# A nanobody on the helices and loop of ATP synthase subunit F

The binder covers a patch of archaeal V-type ATP synthase subunit F made of two helices and the loop between them. The surface mixes exposed leucines and aromatic rings with charged side chains and open backbone. The binder is a 112-residue nanobody, numbered sequentially along its chain rather than by an antibody scheme.

Target sequence: MDDVEMEVAIATTEEMAKGFLLAGFRRVWYPPGEDYTQSLREWFERQVKDEVGIIFIASRLYEKVKDMAERLERERRAYPVVVTIPEGEGEEDPIRRIIKRAIGIEIREGSI

Starting nanobody: EVQLVESGGGLVQAGGSLRLSCVASGIDISRYAMAWYRQPPGNERDWVATILGDDTAYADSVKGRFTVSRDNAKNTLYLQMNSLEPEDTATYYCWDNYRQIWGQGTLVTVSS

Structure prediction before any mutation:
């Protein structure tokens, strides 16, 4: 058991991704430009090949890799687990805080 | 054909300094985050430093002693290591977020 399957990967917006990168996480992707689908799919496949534990992916980005994620389910792969991050909320996103906590970035919020 | 090649490792006495270089080919290192990691003998690979645009971040164990920088014209990432301690002994790896690739590593040995 004691392998890299417990690692977390995230594909998200540039702003959120920069925070994770500057906290020392390496399995972080954000769009390098407008035509990013191939880059995202290559990144996703590397996480699958590396057997990461969880891939968090923004809902808009998930549409570009949905076929790949569904293939993992059909193949009954225990890892990675793919979790979509909802987008389009106008307020602070509690789910993003949960993701930060899951990857070890502490959330200090007294309002909830 | 993307490659990262580290150099500059060697044997150095405690309190000494060393500068590591990572020359990239096939990729523009200015576009995405670049980082240094290190793997002490018999241990996991640990994050050392990240550079993203003008922003830098460091692991607590190296803050104030190590400086990450890059020369975009030479497509080269640097790690300046000062006040070296025996606990800094490791194989140092250059990492590129854009392609999610590692260099082959350069060994740093710090003698007491």
């Amino acid at each position: 058991m004691d392998d890299v399957e417990m690692e977390v990967a995230i594909a998200t917006t540039e702003e959120m991704a920069k925070g994770f990168l500057l906290a020392g996480f390496r399995r972080v992707w954000y769009p390098p430009g407008e035509d990013y689908t191939q880059s995202l799919r290559e990144w996703f496949e590397r996480q699958v090949k590396d057997e990461v534990g969880i891939i968090f992916i923004a809902s808009r980005l998930y549409e570009k890799v949905k076929d790949m994620a569904e293939r993992l389910e059909r193949e009954r792969r225990a890892y990675p687990v793919v979790v979509t991050i909802p987008e389009g909320e106008g307020e602070e996103d509690p789910i993003r805080r949960i993701i930060k906590r899951a990857i070890g970035i502490e959330i200090r919020e007294g309002s909830i | 054909e993307v490659q990262l090649v580290e150099s500059g490792g060697g044997l150095v006495q405690a309190g000494g300094s060393l500068r590591l270089s990572c020359v990239a080919s096939g990729i523009d290192i200015s576009r995405y985050a670049m980082a240094w990691y290190r793997q002490p003998p018999g241990n996991e690979r640990d994050w050392v430093a990240t550079i993203l645009g003008d922003d830098t971040a460091y692991a607590d164990s190296v803050k104030g002693r190590f400086t990450v920088s890059r020369d975009n014209a030479k497509n080269t990432l640097y790690l300046q290591m000062n006040s070296l301690e025996p606990e800094d002994t490791a194989t140092y790896y250059c990492w590129d977020n854009y392609r999610q690739i590692w260099g082959q590593g350069t060994l740093v040995t710090v003698s007491s």

At the start, the binder's CDR2 lies against target Lys18 and Leu22 on one helix. CDR1 meets target Leu21, Tyr30 and Pro32, while CDR3 runs from the loop around target Arg26 to Trp43, Arg46 and Gln47 on the other helix. All structures here are computed, and every outcome comes from comparing predicted interfaces, with nothing measured.

## CDR3 and the neighbouring loops

Round 1 changes binder glutamine 100 to tryptophan, and predicted binding stays about the same. Gln100 hydrogen-bonds to target Gln47 and the backbone of Arg26. The indole gives up those bonds, keeps contact with target Trp43 and Arg46, and reaches Glu42. Elsewhere, binder Arg99 gains a salt bridge to Glu42, but Tyr32, Asn97 and Tyr98 lose contacts with the target loop. Gains and losses seem to cancel, and the starting design stays.

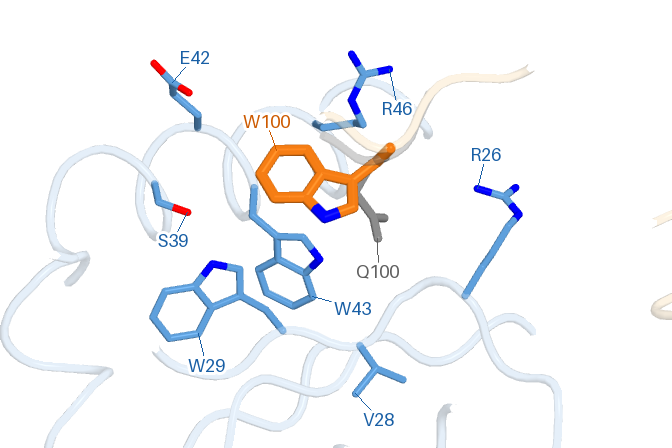
Glutamine 100 to tryptophan near target Glu42, Trp43 and Arg46, with the old side chain gray, the new one orange and target residues blue. In every panel, a dashed line is a polar contact in that particular model; the text goes by what most predictions agree on, which may be fewer bonds.

Round 2 combines tyrosine 32 to threonine, leucine 52 to lysine and asparagine 97 to glutamine. The variant is predicted to bind far worse and cannot be placed reliably on the target. Lysine may be unwelcome beside target Lys18, and a longer amide may miss the backbone of target Arg26 and Val28, which Asn97 hydrogen-bonds. The round cannot separate these possibilities.

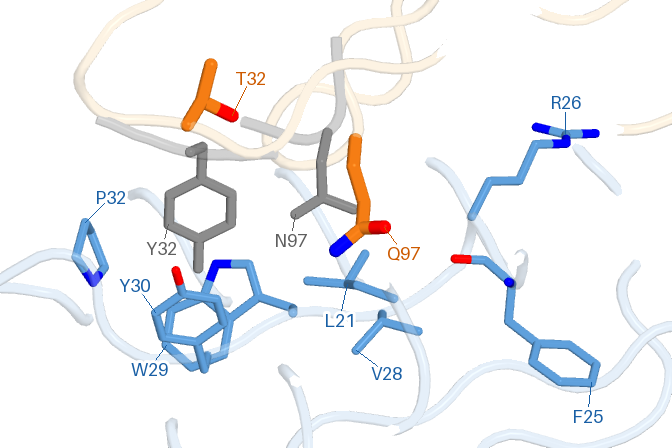
Asparagine 97 to glutamine and tyrosine 32 to threonine, overlaid on the earlier pose near target Arg26, Val28, Tyr30 and Pro32.

Round 3 makes alanine 33 to histidine, tyrosine 98 to glutamate and glutamine 100 to arginine. Predicted binding is again far worse, with no trustworthy placement. Histidine adds bulk where Ala33 meets target Leu21, glutamate removes a ring from target Pro32, and arginine brings positive charge toward target Arg46. Any of these could contribute, and the starting design remains the best so far.

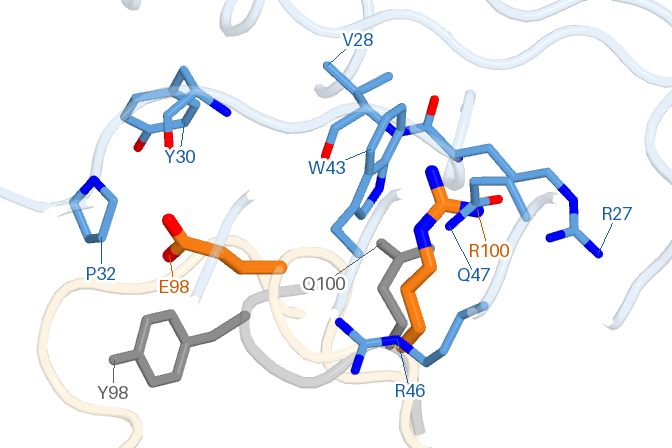
Glutamine 100 to arginine and tyrosine 98 to glutamate, overlaid on the earlier pose near target Pro32, Trp43 and Arg46.

## Around target Leu22 and Pro32

Round 4 changes alanine 57 to glycine in CDR2, and this design is predicted to bind better. The alanine methyl rests on target Leu22, which glycine only grazes, and binder Tyr32 also loses contact with target Tyr30. These losses do not explain the gain, though extra room or backbone freedom might let CDR2 settle differently. Gly57 is carried forward.

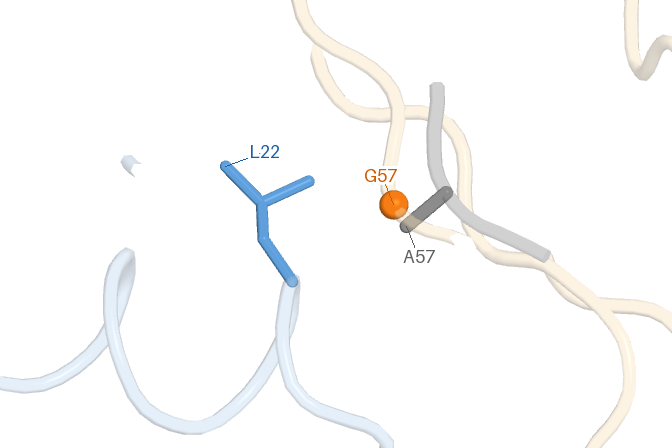
Alanine 57 to glycine beside target Leu22.

Round 5, tyrosine 98 to lysine, gives worse predicted binding. The tyrosine ring lies against target Pro32, a common pairing of flat, largely nonpolar faces, whereas lysine finds no lasting partner. Binder Asp55 also loses the salt bridge it now makes with target Lys18. The ring probably helps steady the binder, and it stays.

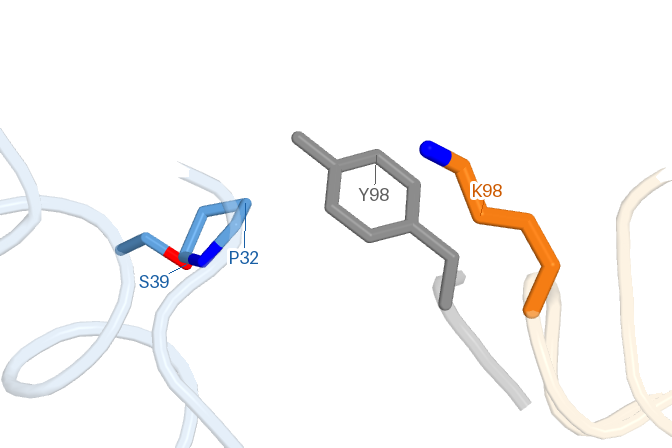
Tyrosine 98 to lysine near target Pro32 and Ser39.

Round 6 lengthens aspartate 55 to glutamate, with no clear change in predicted binding. Either acid forms a salt bridge with target Lys18 and touches Leu22, so the extra methylene appears to add little here. The best design so far keeps Asp55.

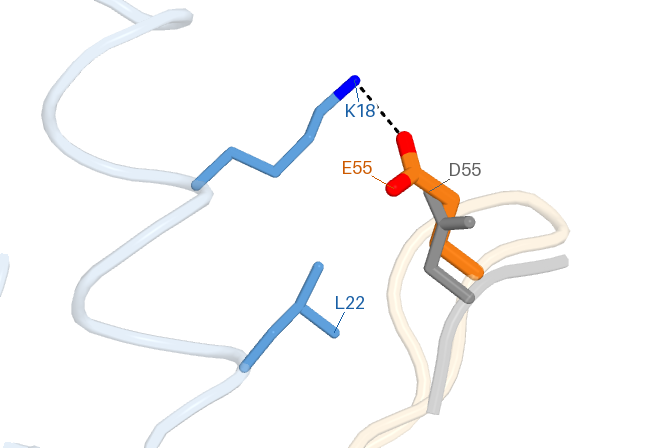
Aspartate 55 to glutamate beside target Lys18 and Leu22.

## The helix bearing target Trp43 and Arg46

Round 7 changes glutamine 100 to tryptophan, now with Gly57 present. The result is predicted to bind better. In this background Gln100 only hydrogen-bonds to target Arg46 and Gln47, and the indole replaces those bonds with broad contact across Glu42, Trp43 and Arg46. Unlike in round 1, no contacts are lost elsewhere, which may be why the same substitution now pays. Trp100 joins the best design so far.

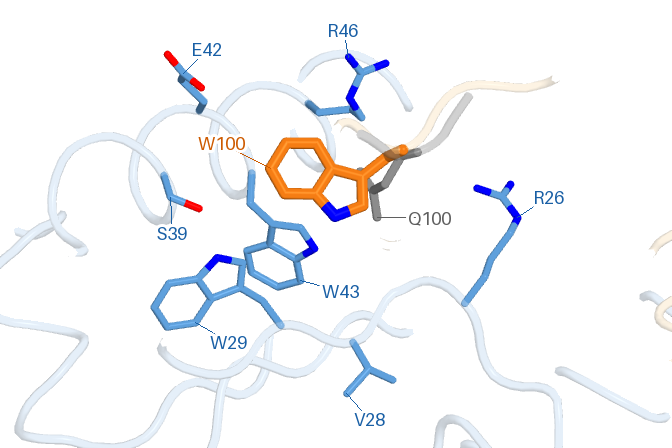
Glutamine 100 to tryptophan in the Gly57 design, near target Glu42, Trp43 and Arg46.

Round 8 takes tryptophan 100 to glutamate, and predicted binding is essentially level. Glutamate gives up the ring's packing but forms a salt bridge with target Arg46 and a hydrogen bond with Gln47. The site seems to accept either a large aromatic face or a complementary charge. Trp100 is retained.

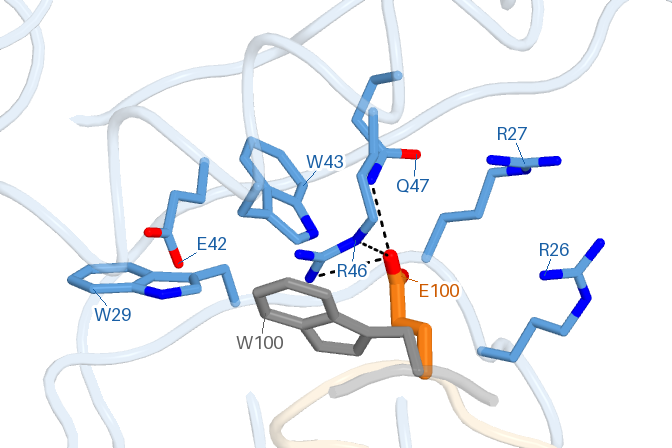
Tryptophan 100 to glutamate near target Trp43, Arg46 and Gln47.

In round 9, tryptophan 100 to tyrosine is predicted to bind far worse. The smaller ring still meets target Trp43 but loses Glu42 and Arg46. It offers neither the reach of tryptophan nor the charge of glutamate, which suggests that engaging Arg46 matters more than simply being aromatic.

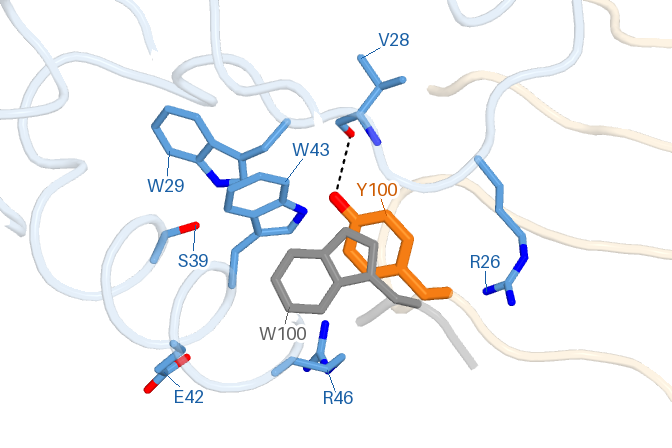
Tryptophan 100 to tyrosine near target Glu42, Trp43 and Arg46.

## The rim, from target Lys18 to Glu42

Round 10 changes tyrosine 32 to threonine and leaves predicted binding about where it was. In the best design so far, Tyr32 only brushes target Pro32, and threonine is just as lightly engaged with target Tyr30. There seems to be little to lose in this pose, and Tyr32 stays.

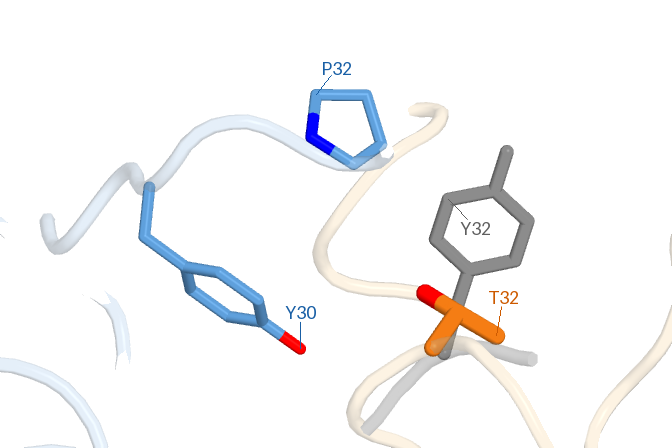
Tyrosine 32 to threonine near target Tyr30 and Pro32.

With leucine 52 to arginine in round 11, the nanobody is predicted to bind worse. Leucine lies against target Lys18. Arginine adds a salt bridge to target Glu14 and a hydrogen bond to Tyr30, but puts its positive charge near Lys18, while binder Arg99 ends up close to target Arg46. Repulsion plausibly outweighs the new bonds, so Leu52 is kept.

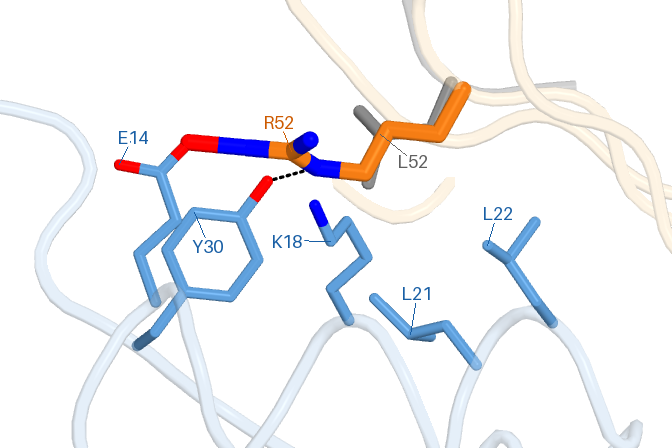
Leucine 52 to arginine among target Glu14, Lys18 and Tyr30.

Round 12 changes arginine 99 to serine, and the prediction is for worse binding. Arg99 forms a salt bridge with target Glu42, whereas the short serine makes only glancing contact with Arg46. Losing that bridge with nothing in return is the likely cost, and the substitution is dropped.

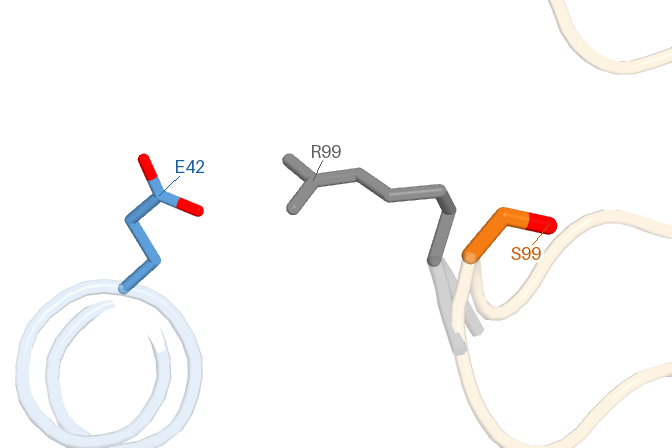
Arginine 99 to serine near target Glu42.

## Beside target Arg26

Round 13, tryptophan 95 to tyrosine, makes no appreciable difference to predicted binding. Both rings lie against target Arg26, and aromatic faces generally suit an arginine side chain. Ring size appears less important here than at position 100. The design keeps Trp95.

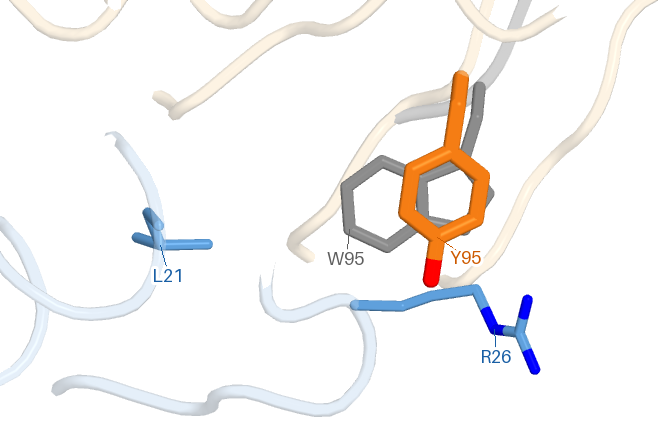
Tryptophan 95 to tyrosine near target Arg26 and Leu21.

## Around target Leu21 and Tyr30

Round 14 combines leucine 52 to valine, aspartate 55 to glutamate and arginine 99 to asparagine. Together they are predicted to bind better. Val52 touches target Lys18, Leu21 and Leu22, where leucine reached only Lys18. Glu55 forms a salt bridge with Lys18, which Asp55 no longer did in the preceding design. Asn99 gives up the bridge to target Glu42 and only skims Arg46.

The neighbouring CDR1 also engages more closely. Binder Tyr32 rests against target Tyr30 and hydrogen-bonds to its backbone, and the backbone of binder Ala33 bonds to Tyr30 too. A closer fit on this side may offset the lost bridge, but no single substitution can take the credit. All three are carried forward.

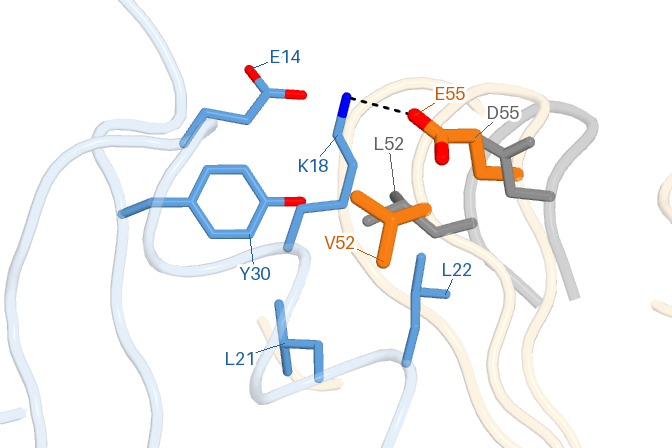
Leucine 52 to valine and aspartate 55 to glutamate near target Lys18, Leu21, Leu22 and Tyr30.

Round 15 makes alanine 33 to proline, glycine 57 to phenylalanine and tyrosine 98 to histidine. This combination is predicted to bind far worse, and its position on the target is uncertain. Proline lacks the backbone NH that Ala33 could offer target Tyr30, phenylalanine may crowd Leu22, and histidine presents a smaller ring to Pro32. Their separate effects are unknown, and none is kept.

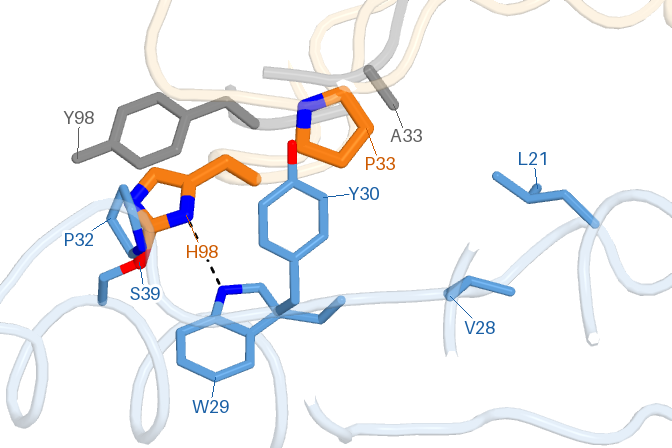
Tyrosine 98 to histidine and alanine 33 to proline, overlaid on the earlier pose near target Leu21, Tyr30 and Pro32.

Round 16 changes tyrosine 32 to histidine, and predicted binding worsens. Histidine loses the hydrogen bond to the backbone of target Tyr30 and the contact with Pro32, keeping only a faint touch on Tyr30. Binder Trp100 also slips off target Gln47. Threonine was tolerated in round 10, when Tyr32 was hardly engaged, so the tyrosine seems to have become valuable as CDR1 moved in.

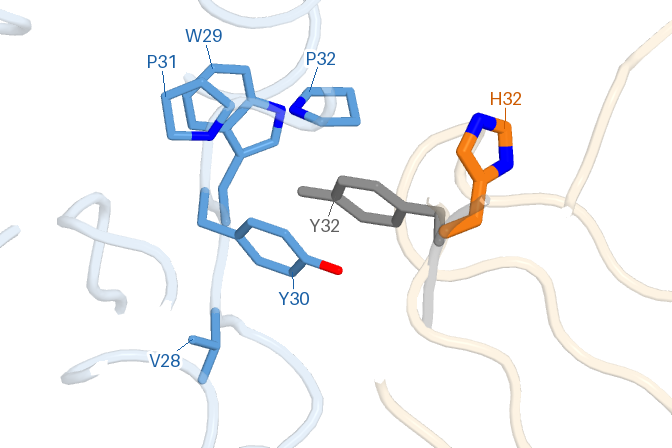
Tyrosine 32 to histidine near target Tyr30 and Pro32.

In round 17, valine 52 to threonine is predicted to bind worse. Threonine has nearly the same shape, with a hydroxyl in place of a methyl. It keeps target Lys18 and Leu22 but loses Leu21, and the contacts of binder Tyr32 and Ala33 with target Tyr30 disappear. A compact nonpolar group here probably helps seat CDR1 as well.

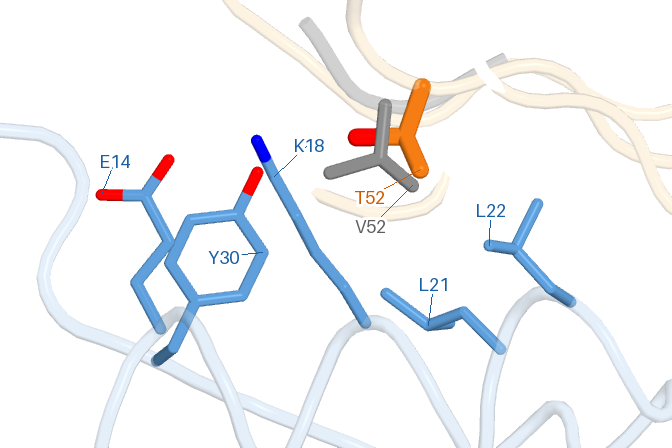
Valine 52 to threonine near target Lys18, Leu21, Leu22 and Tyr30.

## The whole interface

The best design overall comes from round 14 and carries Val52, Glu55, Gly57, Asn99 and Trp100. It is predicted to bind far better than the starting nanobody, and its modelled interface is confident.

Final nanobody: EVQLVESGGGLVQAGGSLRLSCVASGIDISRYAMAWYRQPPGNERDWVATIVGDETGYADSVKGRFTVSRDNAKNTLYLQMNSLEPEDTATYYCWDNYNWIWGQGTLVTVSS

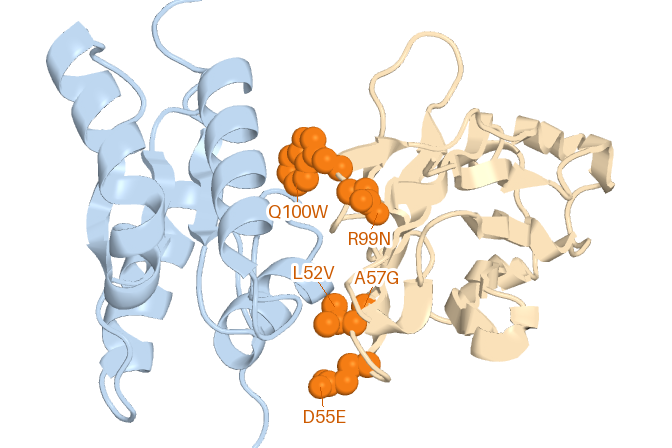
The final complex, with the target pale blue, the binder pale orange and the side chains that differ from the start as orange spheres.

Against target Lys18, Leu21 and Leu22, the predictions favor a compact nonpolar residue at binder position 52, an acid at 55 and glycine at 57. Along the target loop they favor tyrosines at 32 and 98, facing Tyr30 and Pro32. Binder Ala33 and Asn97 supply hydrogen bonds there, though neither is varied alone. Target Arg26 accepts tryptophan or tyrosine at 95. The helix bearing Arg46 is best served by tryptophan at 100, with glutamate comparable where tested.

The predictions disfavor arginine or threonine at 52, lysine at 98, tyrosine at 100, and histidine at 32 once CDR1 is seated. Giving up the salt bridge from position 99 is costly alone but tolerated alongside the CDR2 substitutions, so each choice needs judging in the design that carries it.